# Varying an antibody against a Lachnospiraceae mRNA interferase

The target is an mRNA interferase from Lachnospiraceae, a type of bacterial toxin that cuts RNA. The site combines a short helix and the loop after it with the amino terminus and nearby polar residues.

Target sequence: MLVVQRGDIYLADLGEGVGSEQRGERPVLIVQNNKGNIFSPTVTVLPITTKIHKSEGMPTHVIIDDLKVLTEKSAIMAEQITTIDKTKLIRKLGILDKQFMSKVVNPKLLIQLGFYVEDKKEWRKHY

Starting antibody Fv: VH: QVQLVQSGAEVKKPGASVKVSCKASGYTFTSDAIHWVRQAPGQGLEWMGYIYPKSGGTKYAQNFQDRVTMTRDTSISTAYMELSRLRSDDTAVYYCARVGNWDTFSGGLLYWGQGTTVTVSS VL: DIVMSQSPSSLSASVGDRVTITCKSSESLADPDDGQSFLAWYQQKPGKSPKLLIYWGSKRESGVPDRFSGSGSGTDFTLTISSLQPEDFATYYCQQVLLALTFGQGTKLEIK

Predicted structure:
């Protein structure tokens, strides 16, 4: 229905970046609210990496092992949150379901932003 | 204050093209899409498409896809809509419009140009 | 594509009347995250550009009198004018802002 919606995974061109910023063409998760997705020229995204060995112990990473959306096990990096122009979105790769977004991704975003989040280890196993 | 000022009325023959301009002021021109909407005499509003002025990226309504071109010149804060292969049923008032600010989530076309009347007659 | 249907196409009313105009969409306009509707309402007077009244189904734009209200969800929407004023005689349009931004065909509101 929406052209770009929250929970979509897109291939995106993050360009050169600065310092420790993520760069180059890579999958990103759309985390912007859908009003912004319709009306803003920009979108807020979380980069996705296949370098999951660096995710051990990272409270802001979400592991994705859903081969319907990505070709290999990957990590969503909430600490790498950034805003890009919509023209940087190349193609849609898939969408994460609403419950995964609310129960797994959103808590990691809140941790990154300095909010308290109760750690419920059993729900991590389900995703 | 945000203003959108359009070019003057046009009279065209069938088969010709028309290019309507929309000059923006009172905001950063590159920050928001410019939409184009037309209204035939006695008829309702018909969305034609938009352009993002920073990138030049466009999206066109399906029934205009092969006849409309939207462009802009960021140096003079002006958007353009060109409609080719004109027919008599393209006679209408053509509006440019801008959405409200994203950060206030004003979810509609808030700022409108004054309209440009295009008459297509043989 | 999303088709927007308004009713009635025209109506006559007196100053002080309560007026309702309905709008139906061929697909749900609900935001999948929060349920707010991707729908706007406009007022247009003859010879003038449209004026945004309501966005997100129910939010009044700044400067719009509180006698204007929007309601509804999913596919069924209503614009209500609680006590009609002389300046409210105009044509009203709904618009979906989800995909391709189509408008309803309009409702002309005339003085009885």
């Amino acid at each position: 229905m929406l052209v770009v919606q929250r929970g979509d995974i897109y291939l995106a061109d993050l360009g050169e970046g600065v310092g420790s910023e993520q760069r180059g063409e890579r999958p990103v998760l759309i985390v912007q609210n859908n009003k912004g997705n319709i009306f803003s020229p920009t979108v807020t995204v979380l980069p996705i990496t296949t370098k999951i060995h660096k995710s051990e112990g990272m409270p802001t990473h979400v592991i994705i092992d859903d081969l319907k959306v990505l070709t290999e096990k990957s990590a969503i990096m909430a600490e790498q949150i950034t805003t890009i122009d919509k023209t940087k979105l190349i193609r849609k790769l898939g969408i994460l379901d609403k419950q995964f977004m609310s129960k797994v991704v959103n808590p990691k975003l809140l941790i990154q932003l300095g909010f308290y989040v109760e750690d419920k280890k059993e729900w991590r196993k389900h995703y | 204050q945000v203003q959108l000022v359009q070019s003057g009325a046009e009279v065209k023959k069938p088969g010709a093209s028309v290019k309507v301009s929309c000059k923006a002021s009172g905001y950063t021109f590159t920050s928001d899409a410019i939409h184009w909407v037309r209204q035939a005499p006695g008829q309702g509003l018909e969305w034609m498409g938009y352009i993002y002025p920073k990138s030049g990226g466009t999206k066109y309504a399906q029934n205009f896809q092969d006849r409309v071109t939207m462009t802009r010149d960021t140096s003079i804060s002006t958007a353009y809509m060109e409609l080719s292969r004109l027919r008599s049923d393209d006679t209408a008032v053509y509006y440019c419009a801008r959405v409200g600010n994203w950060d206030t989530f004003s979810g509609g076309l808030l700022y409108w140009g004054q309209g440009t009347t295009v008459t297509v007659s043989s | 594509d999303i088709v927007m249907s308004q009713s009635p196409s025209s109506l006559s009313a007196s100053v002080g009347d309560r007026v309702t105009i309905t709008c139906k969409s061929s697909e749900s306009l609900a935001d999948p995250d929060d349920g707010q509707s991707f729908l706007a309402w406009y007022q247009q007077k003859p010879g003038k550009s449209p004026k945004l009244l309501i966005y997100w189904g129910s939010k009044r734009e700044s400067g719009v009198p509180d006698r204007f209200s929007g309601s509804g969800s999913g596919t069924d929407f209503t614009l209500t004018i609680s006590s009609l004023q002389p300046e409210d005689f105009a044509t009203y349009y709904c618009q979906q802002v989800l995909l391709a931004l189509t408008f309803g065909q309009g409702t002309k509101l005339e003085i009885k």

Antibody residues carry H: for the heavy chain or L: for the light chain, and target residues have no prefix. Numbering is sequential along each chain. All structures and effects on binding here are computed predictions, with no laboratory measurement behind them.

At the start, CDR-L1 sets polar side chains around Asn34 and Lys35, both CDR3 loops meet Phe39, and CDR-H2 reaches Pro41 and Lys86. Each round mutates the template, meaning the best design so far, and is compared with it.

1. L:Leu101→Phe, in CDR-L3, is computed to be favorable. The leucine has no lasting contact with the target, whereas the phenylalanine rests against Ile38 and Phe39. The larger ring probably reaches a hydrophobic patch that leucine leaves uncovered. This variant becomes the template.

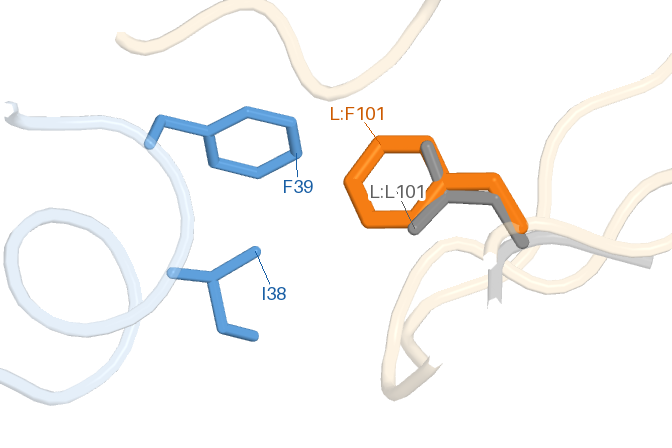
L:Leu101→Phe beside Ile38 and Phe39, with the old side chain gray, the new one orange and target residues blue. In every panel, a dashed line is a polar contact in that particular model; some don't hold up in repeat predictions, and the text doesn't count them.

2. With H:Tyr52→Pro in CDR-H2 and L:Asp31→Thr in CDR-L1, the modelled interface deteriorates sharply. In the template, the tyrosine lies against Ser40 and Pro41 and hydrogen-bonds to Lys86, while the aspartate hydrogen-bonds to Asn34 and forms a salt bridge with Lys35. The variant cannot be placed reliably on the target, and neither mutation can be blamed alone. Both are dropped.

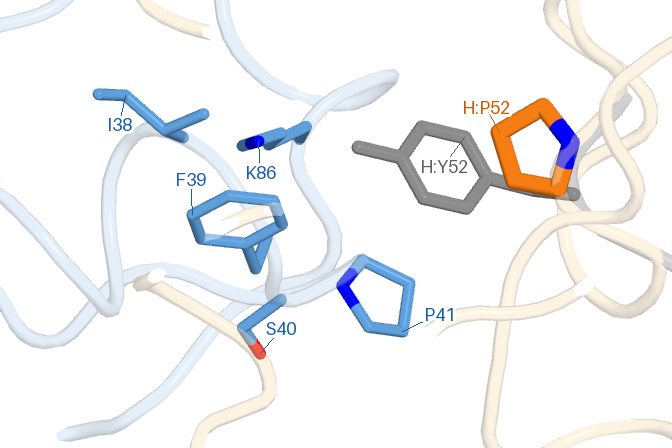
H:Tyr52→Pro, overlaid on the template's pose near Ser40, Pro41 and Lys86.

3. H:Tyr52→Ile is computed to be unfavorable, so the tyrosine stays. Isoleucine touches Pro41 and Lys86 but gives up the Ser40 contact and the hydrogen bond. New contacts from H:Ser55 to Asp85 and from L:Leu99 to Val3 do not rescue it.

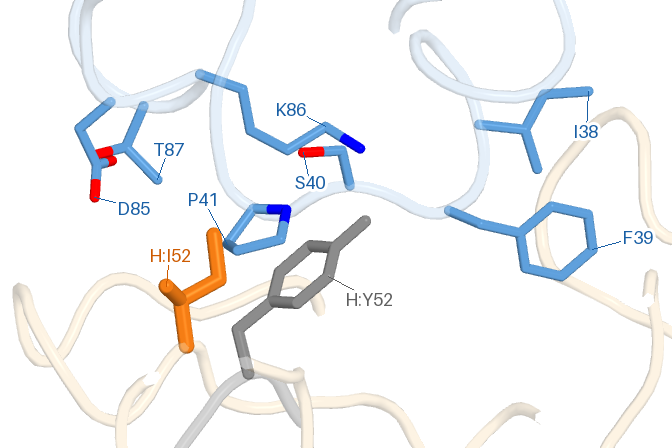
H:Tyr52→Ile near Pro41, Asp85 and Lys86.

4. L:Pro32→Ile, in CDR-L1, is computed to be strongly unfavorable and is discarded. The proline makes a backbone hydrogen bond with Lys98, and the variant has no dependable binding geometry. Proline's ring restricts the backbone, so it may hold this loop in shape.

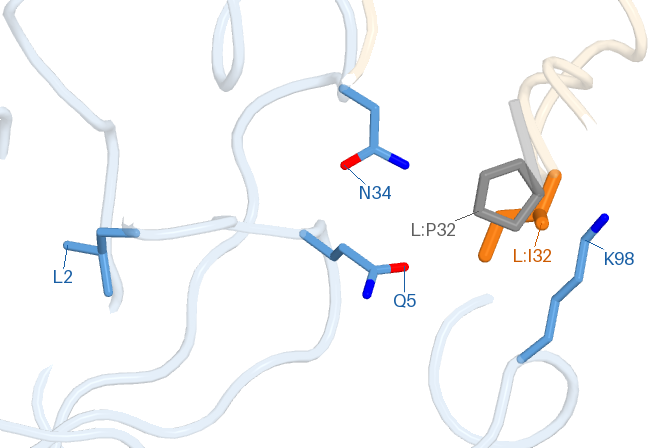
L:Pro32→Ile with Leu2, Asn34 and Lys98.

5. H:Tyr52→Asp is computed to be roughly neutral, and the template stands. The tyrosine's contacts disappear, and the new carboxylate sits near the similarly charged Asp85. These contacts do not explain why aspartate fares better than isoleucine.

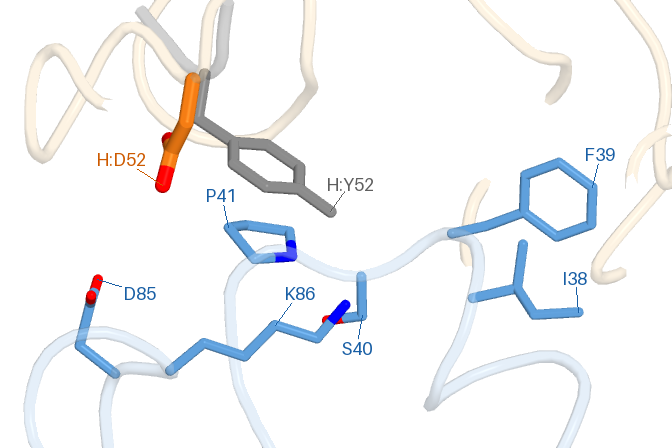
H:Tyr52→Asp near Pro41, Asp85 and Lys86.

6. After H:Ser55→Pro, in CDR-H2, the modelled interface holds steady. Serine only grazes Asp85, while proline leans on Thr87. Trading one peripheral contact for another seems to matter little, and serine is kept.

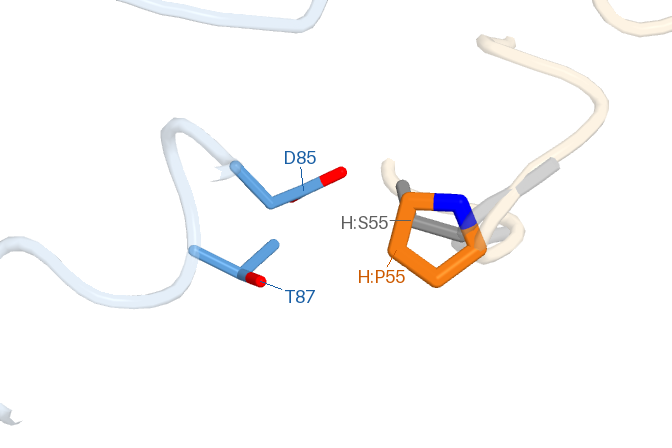
H:Ser55→Pro beside Asp85 and Thr87.

7. L:Val97→Ile, in CDR-L3, makes the modelled interface deteriorate severely. Valine sits against Phe39, and the isoleucine variant finds no convincing position on the target. The side chain grows by just one carbon, which suggests a space with little room to spare. Valine remains.

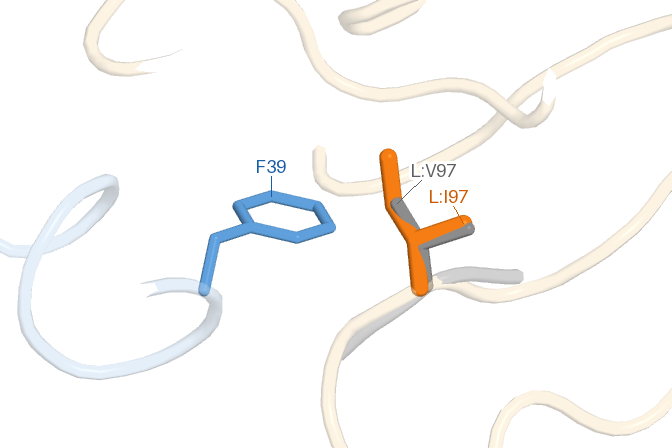
L:Val97→Ile next to Phe39.

8. L:Asp33→Trp, in CDR-L1, is computed to make little difference. A hydrogen bond to Asn34 gives way to packing against Arg6, Lys98 and Met101. Elsewhere, L:Leu99 gains contact with Val3 and L:Leu98 loses Leu2. Gains and losses appear to cancel, and the mutation is not adopted.

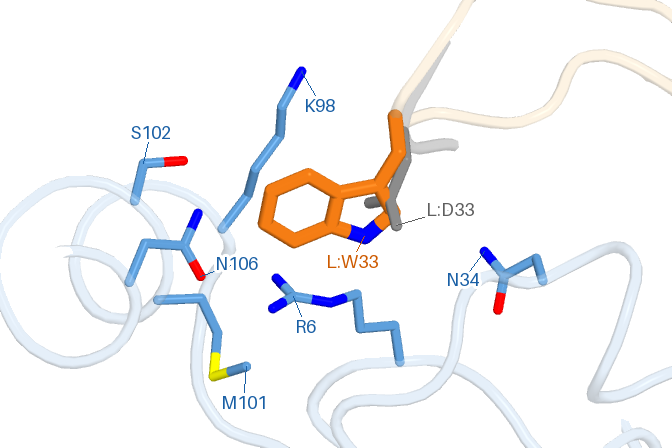
L:Asp33→Trp among Arg6, Asn34, Lys98 and Met101.

9. H:Tyr52→Asn leaves the modelled interface about as good as before, and the template is unchanged. Asparagine keeps only the Pro41 contact. Since both it and aspartate are tolerated, the hydrogen bond to Lys86 looks dispensable, and isoleucine's problem may be its branched, wholly nonpolar side chain.

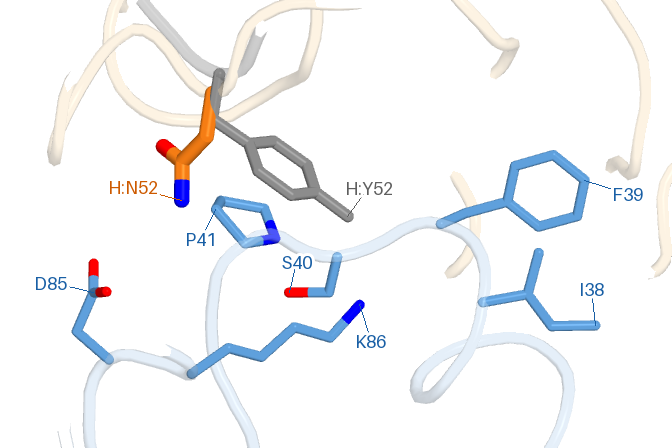
H:Tyr52→Asn near Ser40, Pro41 and Lys86.

10. H:Gly107→Tyr, in CDR-H3, is computed to be unfavorable. Glycine hardly reaches Phe39, whereas tyrosine lies against both Phe39 and Lys35. The added contact does not account for the result; perhaps the loop needs glycine's small size or flexibility. Glycine stays.

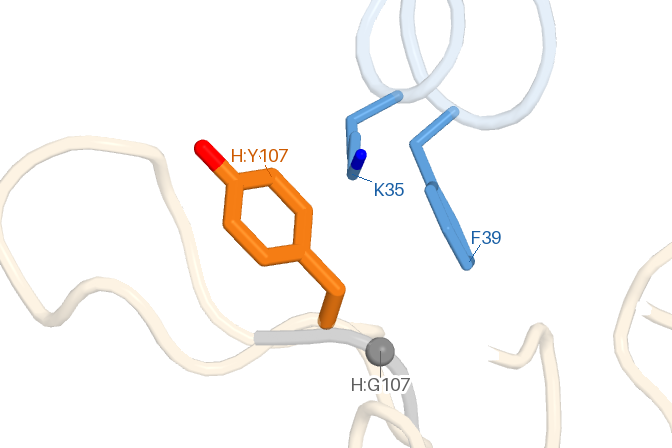
H:Gly107→Tyr beside Lys35 and Phe39.

11. When H:Phe105→Gln in CDR-H3 is paired with L:Pro32→Asp, the modelled interface deteriorates. The template's phenylalanine contacts Lys35 and its proline has the backbone bond with Lys98, but the variant's placement is too uncertain to assign contacts. Either mutation could be responsible, and neither is kept.

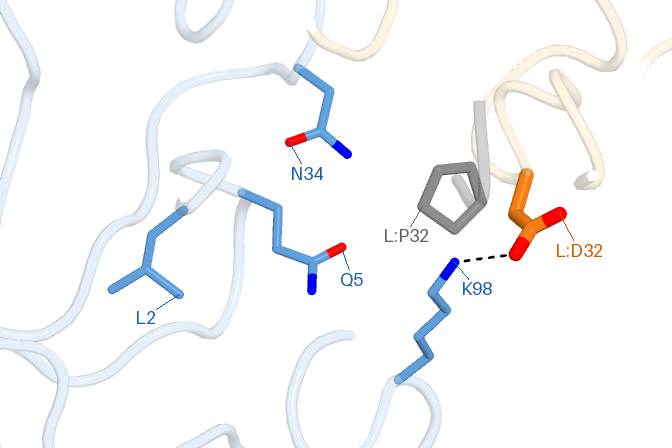
L:Pro32→Asp with Leu2, Asn34 and Lys98.

12. L:Pro32→Tyr is computed to be highly unfavorable and is set aside. Again no trustworthy pose emerges, so the fate of the Lys98 bond is unknown. Three very different replacements have now done poorly, two of them as single mutations, which fits a role for proline in shaping the loop.

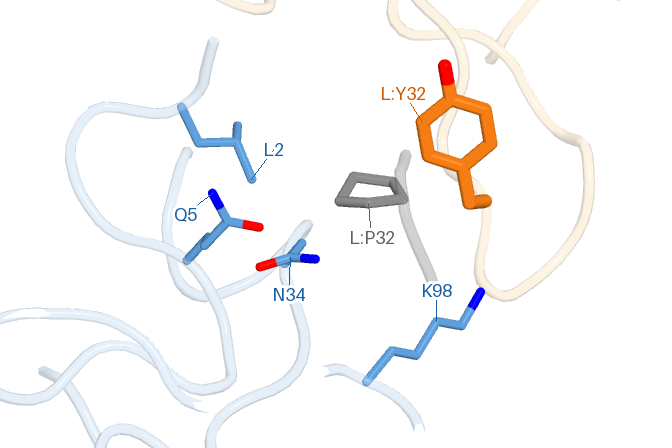
L:Pro32→Tyr, overlaid on the template's pose near Leu2, Asn34 and Lys98.

13. H:Ser55→Leu is computed to be essentially neutral. Leucine makes fuller contact with Asp85 than serine does, while H:Tyr52 adds packing against Lys86 and a hydrogen bond to the Ser40 backbone. Extra contact in this region again brings no clear predicted benefit, so the template stands.

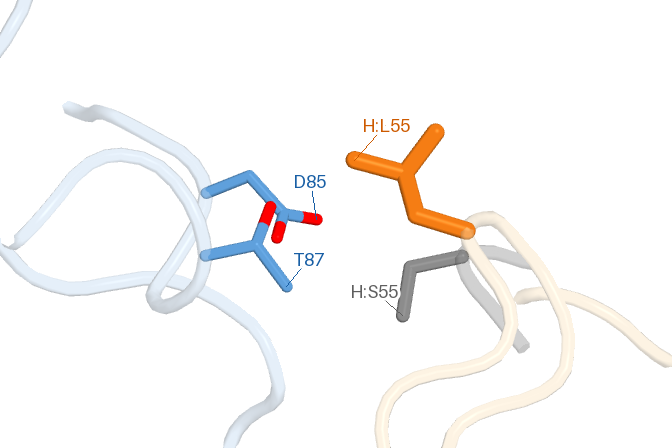
H:Ser55→Leu beside Asp85 and Thr87.

14. With L:Trp56→Tyr, in CDR-L2, the modelled interface improves. Both rings lie against Lys35 and Phe39, so the contact partners do not explain the gain. The smaller, more polar ring may fit more comfortably beside the lysine. The mutation joins the template.

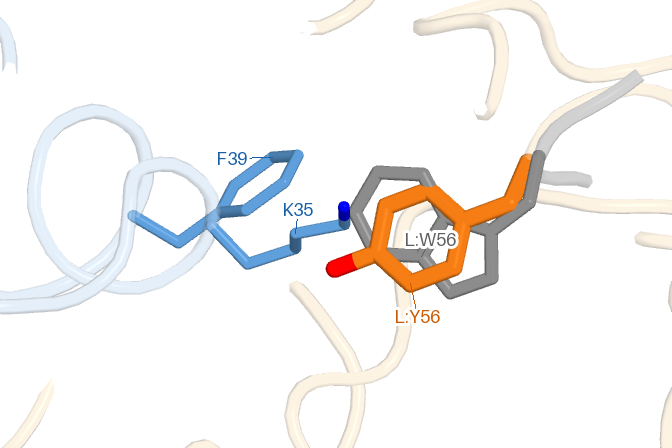
L:Trp56→Tyr next to Lys35 and Phe39.

15. L:Tyr56→Asp is computed to be unfavorable. Aspartate swaps the ring's packing for a salt bridge with Lys35, but that lysine loses its salt bridges to L:Asp31 and L:Asp34 and its hydrogen bond to L:Gln36, and now lies near the positive L:Lys59. New backbone hydrogen bonds, linking H:Tyr52 to Ser40 and H:Phe105 to Lys35, do not compensate. The added charge seems to compete with an existing network, and tyrosine is retained.

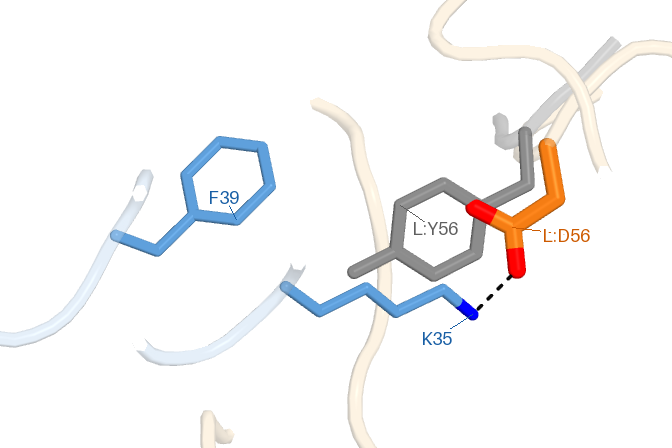
L:Tyr56→Asp next to Lys35 and Phe39.

16. H:Ser106→Tyr and H:Gly107→Arg together make the modelled interface deteriorate steeply. Both original CDR-H3 residues merely brush Phe39, and the variant cannot be positioned with confidence. Bulk may be unwelcome here, as in round 10, although the two effects cannot be separated. The pair is dropped.

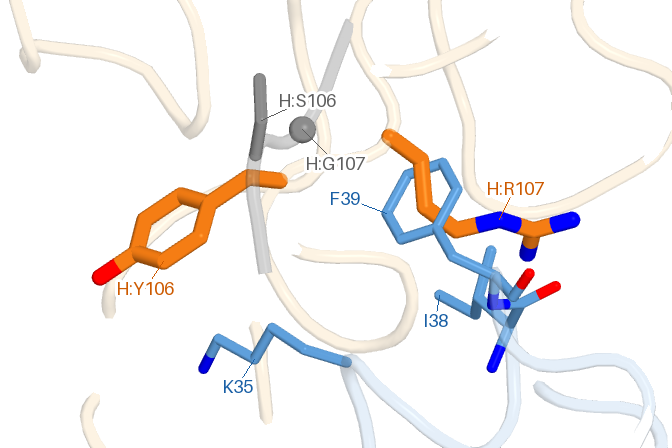
H:Ser106→Tyr and H:Gly107→Arg, overlaid on the template's pose near Lys35, Ile38 and Phe39.

17. The combination of L:Ser28→Asn in CDR-L1 and L:Leu99→Asn in CDR-L3 is computed to be favorable. L:Ser28 skims Met1, while its replacement has no persistent target contact. L:Leu99 only brushes Met1 and Val3, whereas L:Asn99 settles against Val3. That closer fit may help, but neither mutation is tested alone. Both are carried forward.

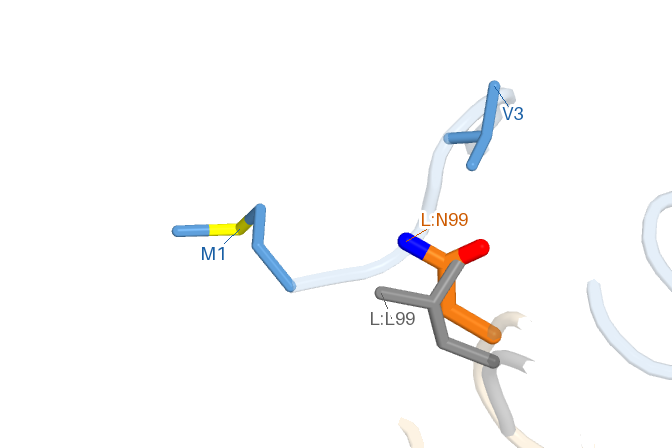
L:Leu99→Asn beside Met1 and Val3.

The best design overall comes from round 17 and carries L:Ser28→Asn, L:Trp56→Tyr, L:Leu99→Asn and L:Leu101→Phe. It is computed to be far more favorable than the start, with moderate confidence in the predicted interface.

Final design: VH: QVQLVQSGAEVKKPGASVKVSCKASGYTFTSDAIHWVRQAPGQGLEWMGYIYPKSGGTKYAQNFQDRVTMTRDTSISTAYMELSRLRSDDTAVYYCARVGNWDTFSGGLLYWGQGTTVTVSS VL: DIVMSQSPSSLSASVGDRVTITCKSSENLADPDDGQSFLAWYQQKPGKSPKLLIYYGSKRESGVPDRFSGSGSGTDFTLTISSLQPEDFATYYCQQVLNAFTFGQGTKLEIK

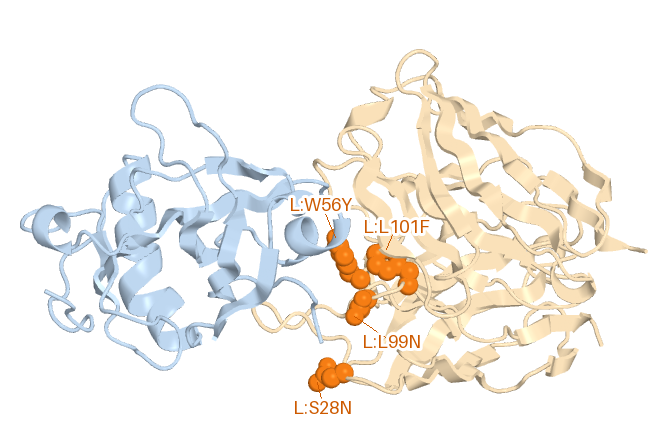
The whole final complex, with the target pale blue, the antibody pale orange and side chains that differ from the start as orange spheres.

The predictions favor a binder that serves both the hydrophobic and the polar parts of the target's short helix. Around Ile38 and Phe39, they favor closely fitted rings and small nonpolar side chains: phenylalanine at L:101, tyrosine at L:56 and valine at L:97, alongside the unvaried L:Phe38 and H:Val99. Asn34 and Lys35 are met by acidic and amide groups from L:Asp31, L:Asp34 and L:Gln36, with L:Pro32 probably setting the loop's shape. At the target's amino terminus, L:Glu27 hydrogen-bonds to the Met1 backbone, while L:Leu98 and L:Asn99 cover Met1 through Val3.

There is more predicted freedom at L:33 and H:55, and H:52 accepts tyrosine, aspartate or asparagine. The predictions disfavor replacing L:Pro32, putting isoleucine at L:97 or H:52, adding bulk at H:107, or trading the ring at L:56 for an aspartate that appears to disturb the partners Lys35 already has.